# A minibinder against a phosphatidylethanolamine-binding protein

A phenylalanine on a β-strand anchors this site, ringed by loops that carry prolines, cysteines and glutamates. The target is a phosphatidylethanolamine-binding protein from the Patescibacteria group, and the binder is a 94-residue helical miniprotein. All structures and binding effects described here are computed, with nothing measured.

Target sequence: MKIASPVFENNGNIPEKYTCDGEEINPPLEFSDVPENTKSLALIVDDPDAPIPGGFVHWIVFNIKPDIKEIKENAVPENAIQGITSEGKTGYVGPCPPSGIHHYQFKLYALDEMPDLDSSAKREDVEKSMEGHILDQAKLIGLYQRQ

Starting binder: DEEEFEEEIEALLEEIYELKRRFNTMPKSSKELRAFRYEVYYVLVKVEALAEEVEEEEGVSERVKAQVEELRELVEELIEMIEEAEEEVAARQQ

Modelled complex:
């Protein structure tokens, strides 16, 4: 399984448009080679370089239908559920490192079930529900440093 | 234990008051407010992690629980002040 973006390469710079210095909308994402027996996809975007235990959670999207091949710019797949980020609310939080270059991880999971969770779920809830159910996983890394 | 919680509460309280002092003297541009907001959210994540630990541990006094809630309220108050400043900056650009 693979996750990519048409607007930045793996380990490449995230365009300012998708950060706190721009429009602060989610970038377009593309999925390929999803396992045939997948029942749902989950996406967790985090920043492990944030100076807090477990990093900063920027986006949680789960219950993504397995036939979805992309997330469009500034969009959430139909019927998918957004979880609670480190800002304490749902929705994409743009990269905004106070200092230095941070590595943002766009982590995609193919699951053999649909998690029985709602929009109050945090990263830990989603990760716990995925235990024993992950068929494949992929990661896209984007870099950002404020000017 | 309860003594360790009190030490962490005091450290977080000092962080919050330092952020409040910085807010009062910092430039209030959109760019600087946005970066400052993320520093405040880093503290909020630490406060929420402490709140979870205190909630899970048996025998923690009501005083410690109230102190953790006070930390949460102080951070949320600072976030509201930042959001108001961000709105004020946005209004001036219209």
């Amino acid at each position: 399984m693979k996750i990519a973006s048409p607007v930045f390469e793996n380990n490449g710079n995230i365009p300012e448009k998708y950060t706190c210095d721009g429009e602060e909308i989610n970038p377009p994402l593309e999925f390929s080679d999803v396992p045939e027996n997948t029942k749902s996809l989950a996406l967790i975007v985090d920043d492990p370089d944030a100076p807090i235990p477990g990093g900063f959670v920027h986006w949680i999207v789960f219950n993504i239908k397995p036939d979805i091949k992309e997330i469009k710019e500034n969009a959430v797949p139909e019927n998918a559920i957004q979880g609670i980020t480190s800002e304490g609310k749902t929705g994409y939080v743009g990269p905004c490192p106070p200092s230095g270059i941070h590595h943002y991880q766009f982590k995609l999971y193919a699951l053999d079930e649909m998690p029985d969770l709602d929009s109050s779920a945090k990263r830990e809830d989603v990760e716990k529900s995925m235990e024993g159910h992950i068929l494949d996983q992929a990661k896209l890394i984007g870099l950002y440093q404020r000017q | 234990d309860e003594e360790e919680f009190e030490e962490e509460i005091e450290a977080l309280l000092e962080e919050i008051y330092e952020l409040k002092r910085r807010f009062n003297t910092m430039p209030k541009s959109s760019k600087e407010l946005r970066a400052f907001r993320y520093e405040v959210y880093y503290v909020l994540v630490k406060v929420e992690a402490l709140a979870e630990e205190v909630e899970e541990e048996e025998g923690v006094s009501e005083r410690v629980k109230a102190q953790v809630e006070e930390l949460r309220e102080l951070v949320e108050e600072l976030i509201e002040m930042i959001e108001e400043a961000e709105e004020e900056v946005a209004a001036r650009q219209q």

The binder meets the target through its second helix. Its Y38, Y41 and Y42 gather around that phenylalanine, target F56. At one end, binder R34 pairs with target E24; at the other, binder V45 and K46 rest on target I52. Every substitution is in the binder, and each variant is compared with the baseline, the best design up to that point.

## The two ends of the contact helix

The predicted verdict on V45L is steady binding. Valine touches target I52 and S86, while the longer leucine keeps I52 and exchanges S86 for F56. This looks like an even trade, and the baseline stays.

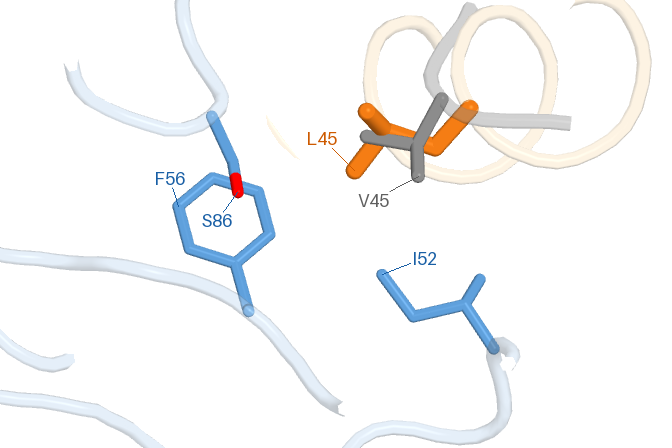
V45L beside target I52, F56 and S86, with the old side chain gray, the new one orange and target residues blue. Dashes in these pictures mark polar contacts in a single prediction; the text counts only contacts that most of the models share.

The expected effect of R34L is that binding gets neither stronger nor weaker. Arginine lies against target C20 and forms a salt bridge with E24. Leucine gives up the bridge but adds target C96, and binder Y38 loses its hydrogen bond to E24. Nonpolar contact may compensate for the lost polar interactions.

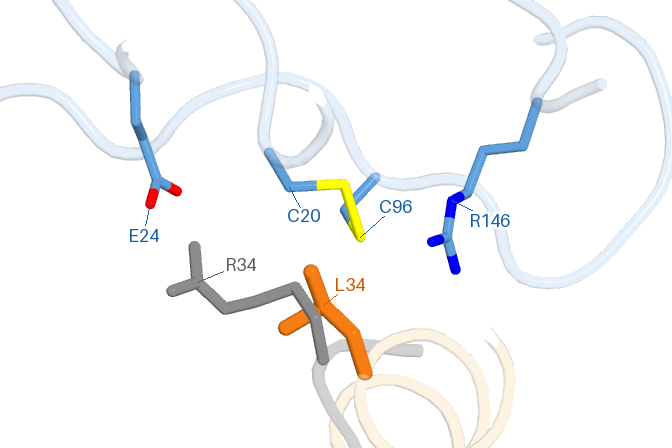
R34L with target C20, E24, C96 and R146.

With A35D/V45Q, predicted binding weakens sharply. Binder A35 only grazes target C96, P98 and R146, and V45 sits on I52 and S86, but the variant has no reliable placement to compare. A carboxylate may be unwelcome beside that cysteine and proline, though the glutamine could equally be responsible.

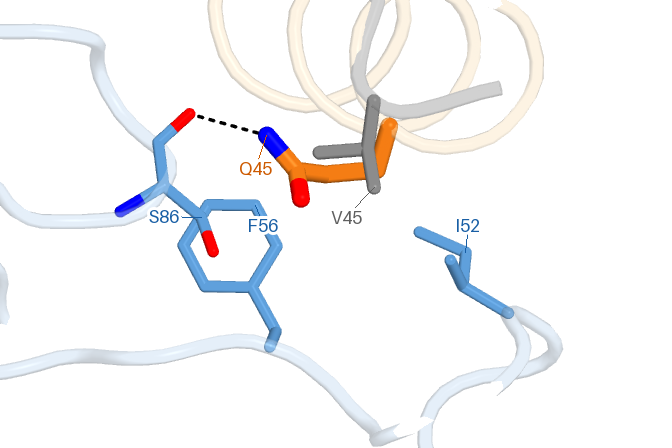
V45Q with target I52, F56 and S86.

For R34W, the prediction is weaker binding. The arginine that reached target C20 and E24 is gone, and the complex cannot be modelled with confidence. Since leucine manages without the charge, I suspect the bulky, rigid indole is the problem.

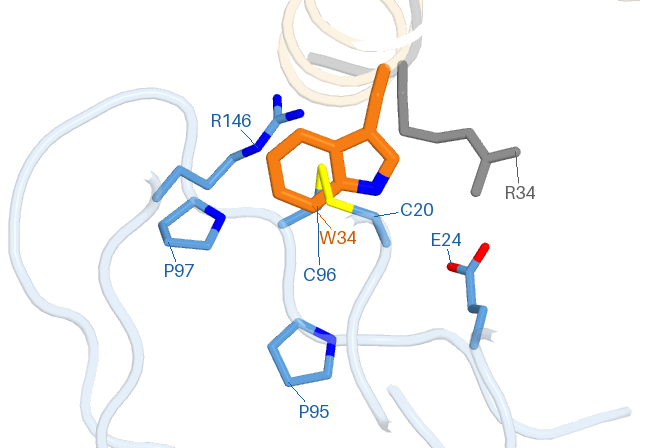
R34W, laid onto the earlier design's pose, with target C20, E24, P95, C96, P97 and R146.

## Around target S86, E87 and E24

E32P/R37Q is expected to leave binding about where it was. Position 32 makes no lasting target contact as either residue, and glutamine loses the faint touch that R37 has with target E87. Binder R34 now forms a salt bridge with E87, without any net gain.

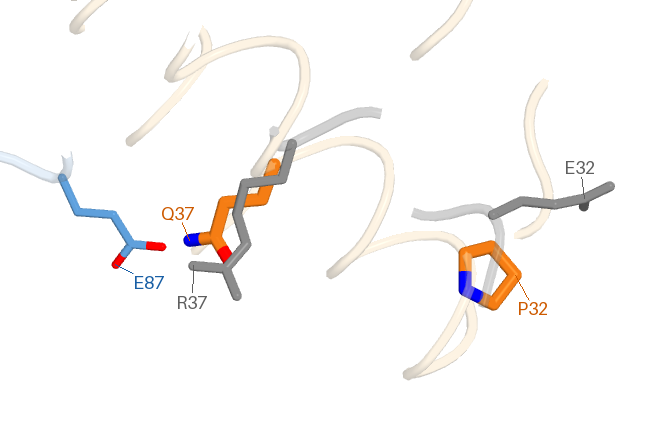
R37Q and E32P with target E87.

With V45N, modelled binding holds steady. Asparagine keeps valine's contacts with target I52 and S86, and its amide adds a hydrogen bond to the S86 backbone. Binder R34 again picks up E87. The new bond may only repay the cost of taking a polar group out of water, and the baseline is unchanged.

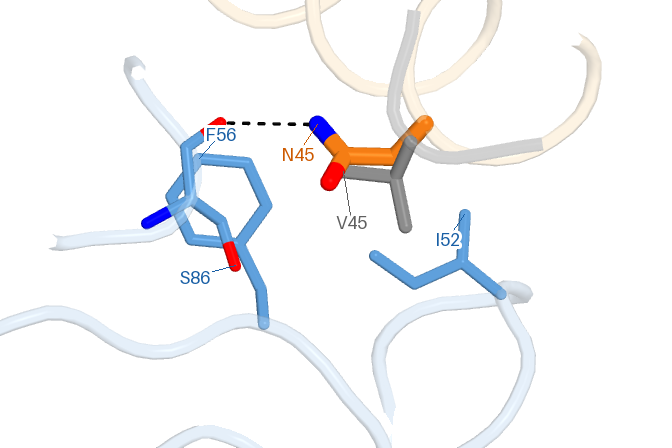
V45N with target I52, F56 and S86.

Y41D/E83Q also comes out about level in the prediction. Aspartate still touches target F56 and E87, as tyrosine does, but puts a negative charge near E87. Binder R34 bridges to that glutamate here too, perhaps offsetting the repulsion. Position 83, on the third helix, stays out of the interface.

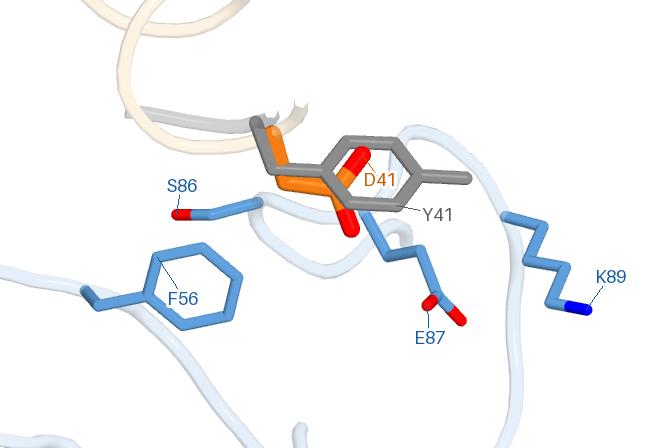
Y41D with target F56, S86, E87 and K89.

The computed effect of R34K on binding is negligible. Lysine stays against target C20 but loses the salt bridge to E24, despite keeping the charge. Elsewhere, binder K31 gains a hydrogen bond to the backbone of target Q147, and binder E52 pairs with target K122. The E24 bridge again looks dispensable.

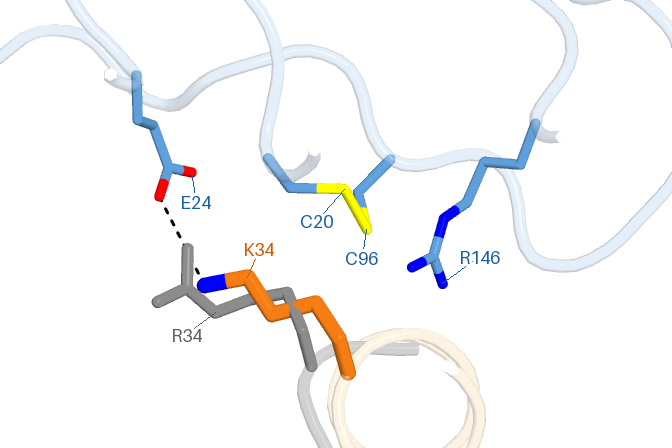
R34K with target C20, E24, C96 and R146.

## The F56 surface and its rim

With Y38M, predicted binding improves greatly. Tyrosine contacts target F56, V93 and C96, and hydrogen-bonds to E24 and the G94 backbone. Methionine gives up those bonds and V93, keeps F56 and C96, and reaches P98. I infer that a flexible, nonpolar chain fits among these residues better than a rigid phenol, even one with hydrogen-bond partners. This variant becomes the baseline, in which binder R34 contacts target C20 and C96 and bridges to E24 and E87.

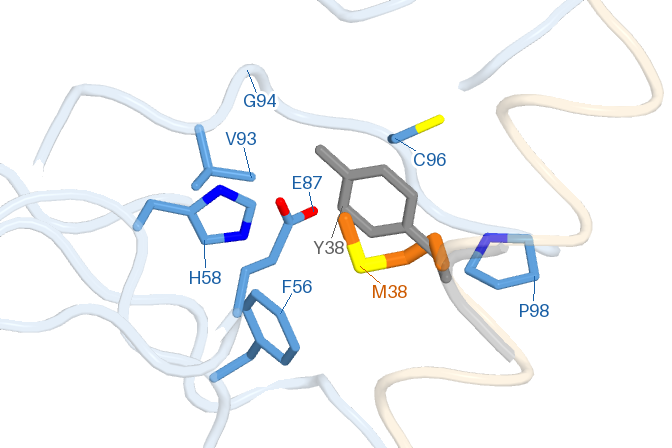
Y38M with target F56, H58, E87, V93, G94, C96 and P98.

The predicted verdict on R34F/Y41M is weaker binding. Phenylalanine retains only target C20, losing C96 and the salt bridges, while methionine keeps the tyrosine's contacts with F56 and E87. The visible losses are at position 34, although the pair does not separate the two effects.

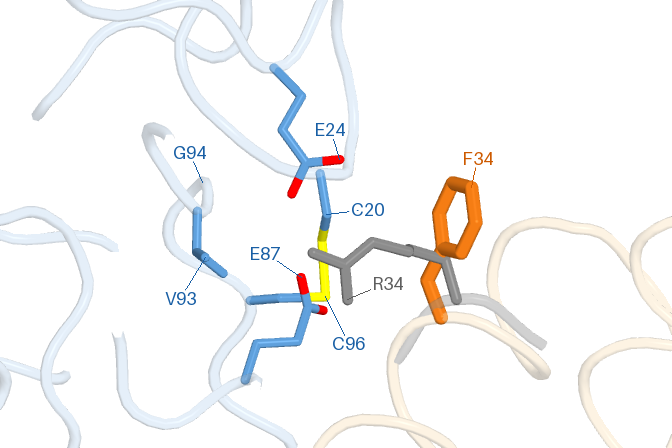
R34F with target C20, E24, E87, V93, G94 and C96.

R34Y/E52D is expected to make binding much weaker. In the baseline, R34 holds its cysteine and glutamate partners and binder E52 pairs with target K122; the variant yields no dependable pose. Every variant with an aromatic residue at 34 has fared worse, which suggests that rings fit poorly there, but the shortened acid at 52 may contribute.

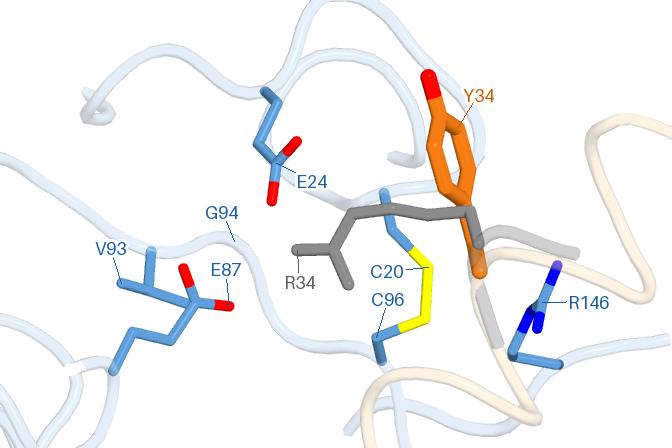
R34Y with target C20, E24, E87, V93, G94, C96 and R146.

With R37H/K46W, computed binding weakens. Histidine loses the arginine's marginal contact with target E87. Tryptophan keeps the lysine's contact with target I52, adds P53 and hydrogen-bonds to the P51 backbone. That looks like a richer interface, so the contacts do not explain the decline.

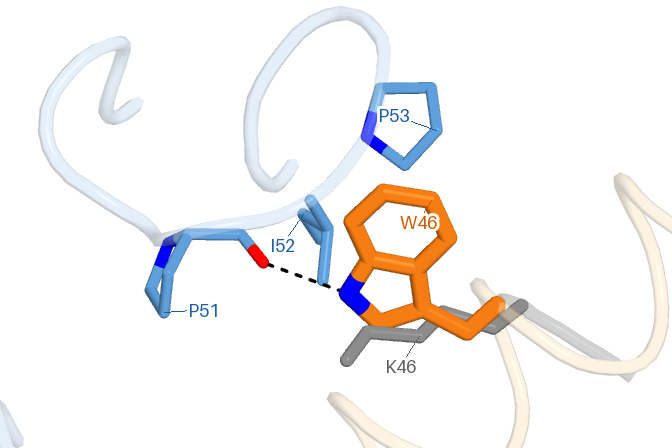
K46W with target P51, I52 and P53.

For E39D, the prediction is weaker binding. Both acids lie against target P98, so the contacts offer no clear reason. Aspartate is shorter and less favorable in a helix, and either property could matter. The baseline still carries Y38M alone.

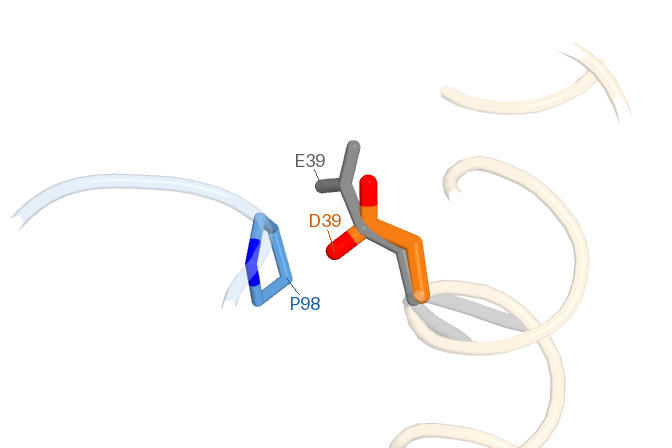
E39D with target P98.

The expected effect of R34N is little change in binding. Asparagine loses target C96 and the bridges to E24 and E87, but stays on C20 and hydrogen-bonds to its backbone. With leucine and lysine also tolerated earlier, position 34 seems to accept varied non-aromatic side chains, charged or not. Arginine is retained.

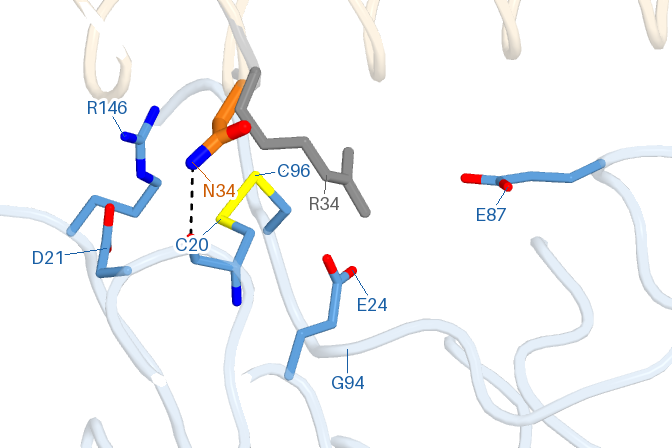
R34N with target C20, D21, E24, E87, G94, C96 and R146.

## The I52 loop and the C96 loop

With N24D/V45N, predicted binding improves. Binder position 24, on the first helix, has no persistent target contact before or after. In this baseline V45 touches target I52 and F56; asparagine keeps I52, releases F56 and hydrogen-bonds to the S86 backbone. That bond is an attractive explanation, but V45N alone was neutral in the starting design, so the gain may depend on M38 or come from N24D. Both substitutions join Y38M in the baseline.

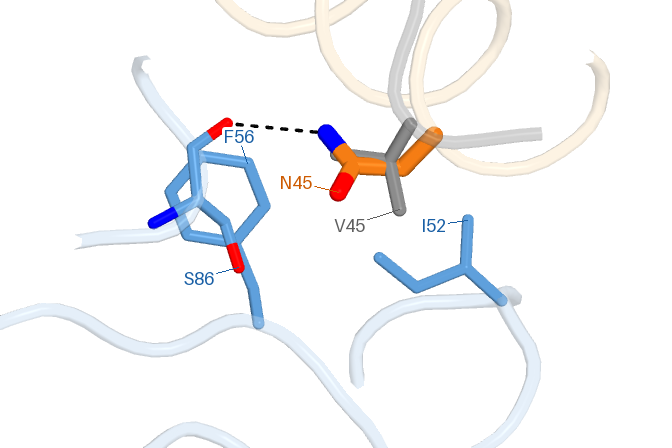
V45N with target I52, F56 and S86.

The predicted verdict on Y41K/K46V is much weaker binding. The tyrosine covers target F56 and E87 and the lysine lies on I52, but with both replaced no convincing complex emerges. A lysine might be expected to suit E87, yet it would bring charge near F56, and β-branched valine is a mediocre helix former. Aspartate was tolerated at 41 earlier, so I would not blame loss of the ring alone. Neither substitution is kept.

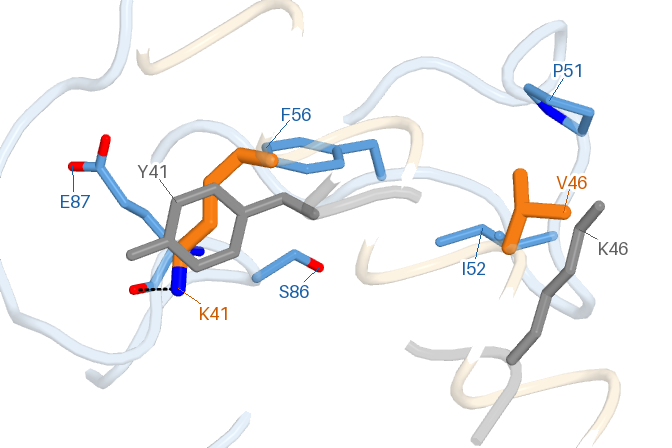
Y41K and K46V with target P51, I52, F56, S86 and E87.

The predicted effect of A35P is stronger binding. Where alanine only brushes target C96, P98 and R146, proline settles against C96 and R146. Its ring probably fills space that a methyl group leaves open, and its position near the start of the helix may explain why the backbone tolerates it. The substitution is kept.

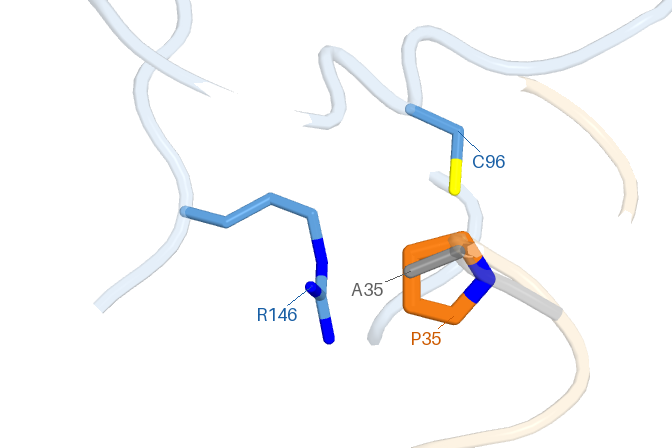
A35P with target C96 and R146.

## The whole interface

The best design is N24D/A35P/Y38M/V45N. It is predicted to bind far better than the starting design, with a confidently modelled interface.

Final binder: DEEEFEEEIEALLEEIYELKRRFDTMPKSSKELRPFRMEVYYVLNKVEALAEEVEEEEGVSERVKAQVEELRELVEELIEMIEEAEEEVAARQQ

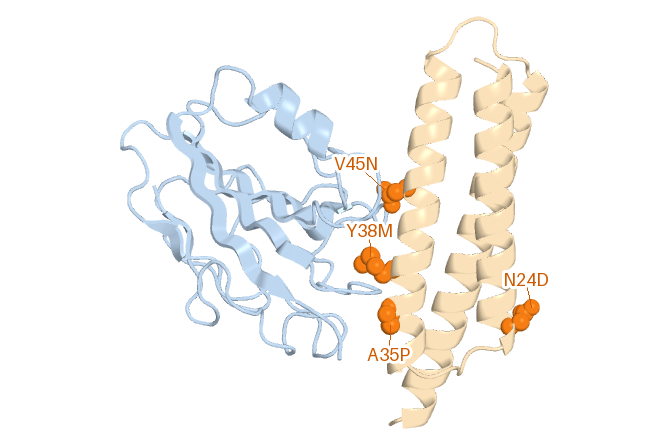
The final complex, with the target pale blue, the binder pale orange and side chains that differ from the start as orange spheres.

The predictions favor nonpolar packing across target F56, C96 and P98. Methionine at binder position 38 gives the largest computed gain, and compact proline at 35 extends the contact to target R146. Binder Y41 covers target F56 and E87, while Y42, never varied, spans A50, P51, I52, F56 and P98.

Around that core, the predictions favor keeping glutamate over aspartate at binder 39. Asparagine at 45 can reach the backbone of target S86, though its benefit appears only alongside other substitutions. Lysine at 46 rests on target I52, and both variants that replace it fare worse, each with a second change. Binder R34 and R37 pair with target E87, and R34 also with E24, but position 34 needs no charge: leucine and asparagine are predicted to serve about as well.

The predictions argue against aromatic rings at 34, and against the pairs A35D/V45Q, R37H/K46W and Y41K/K46V. At this site they seem to reward a good fit on the nonpolar surface more consistently than added hydrogen bonds or salt bridges.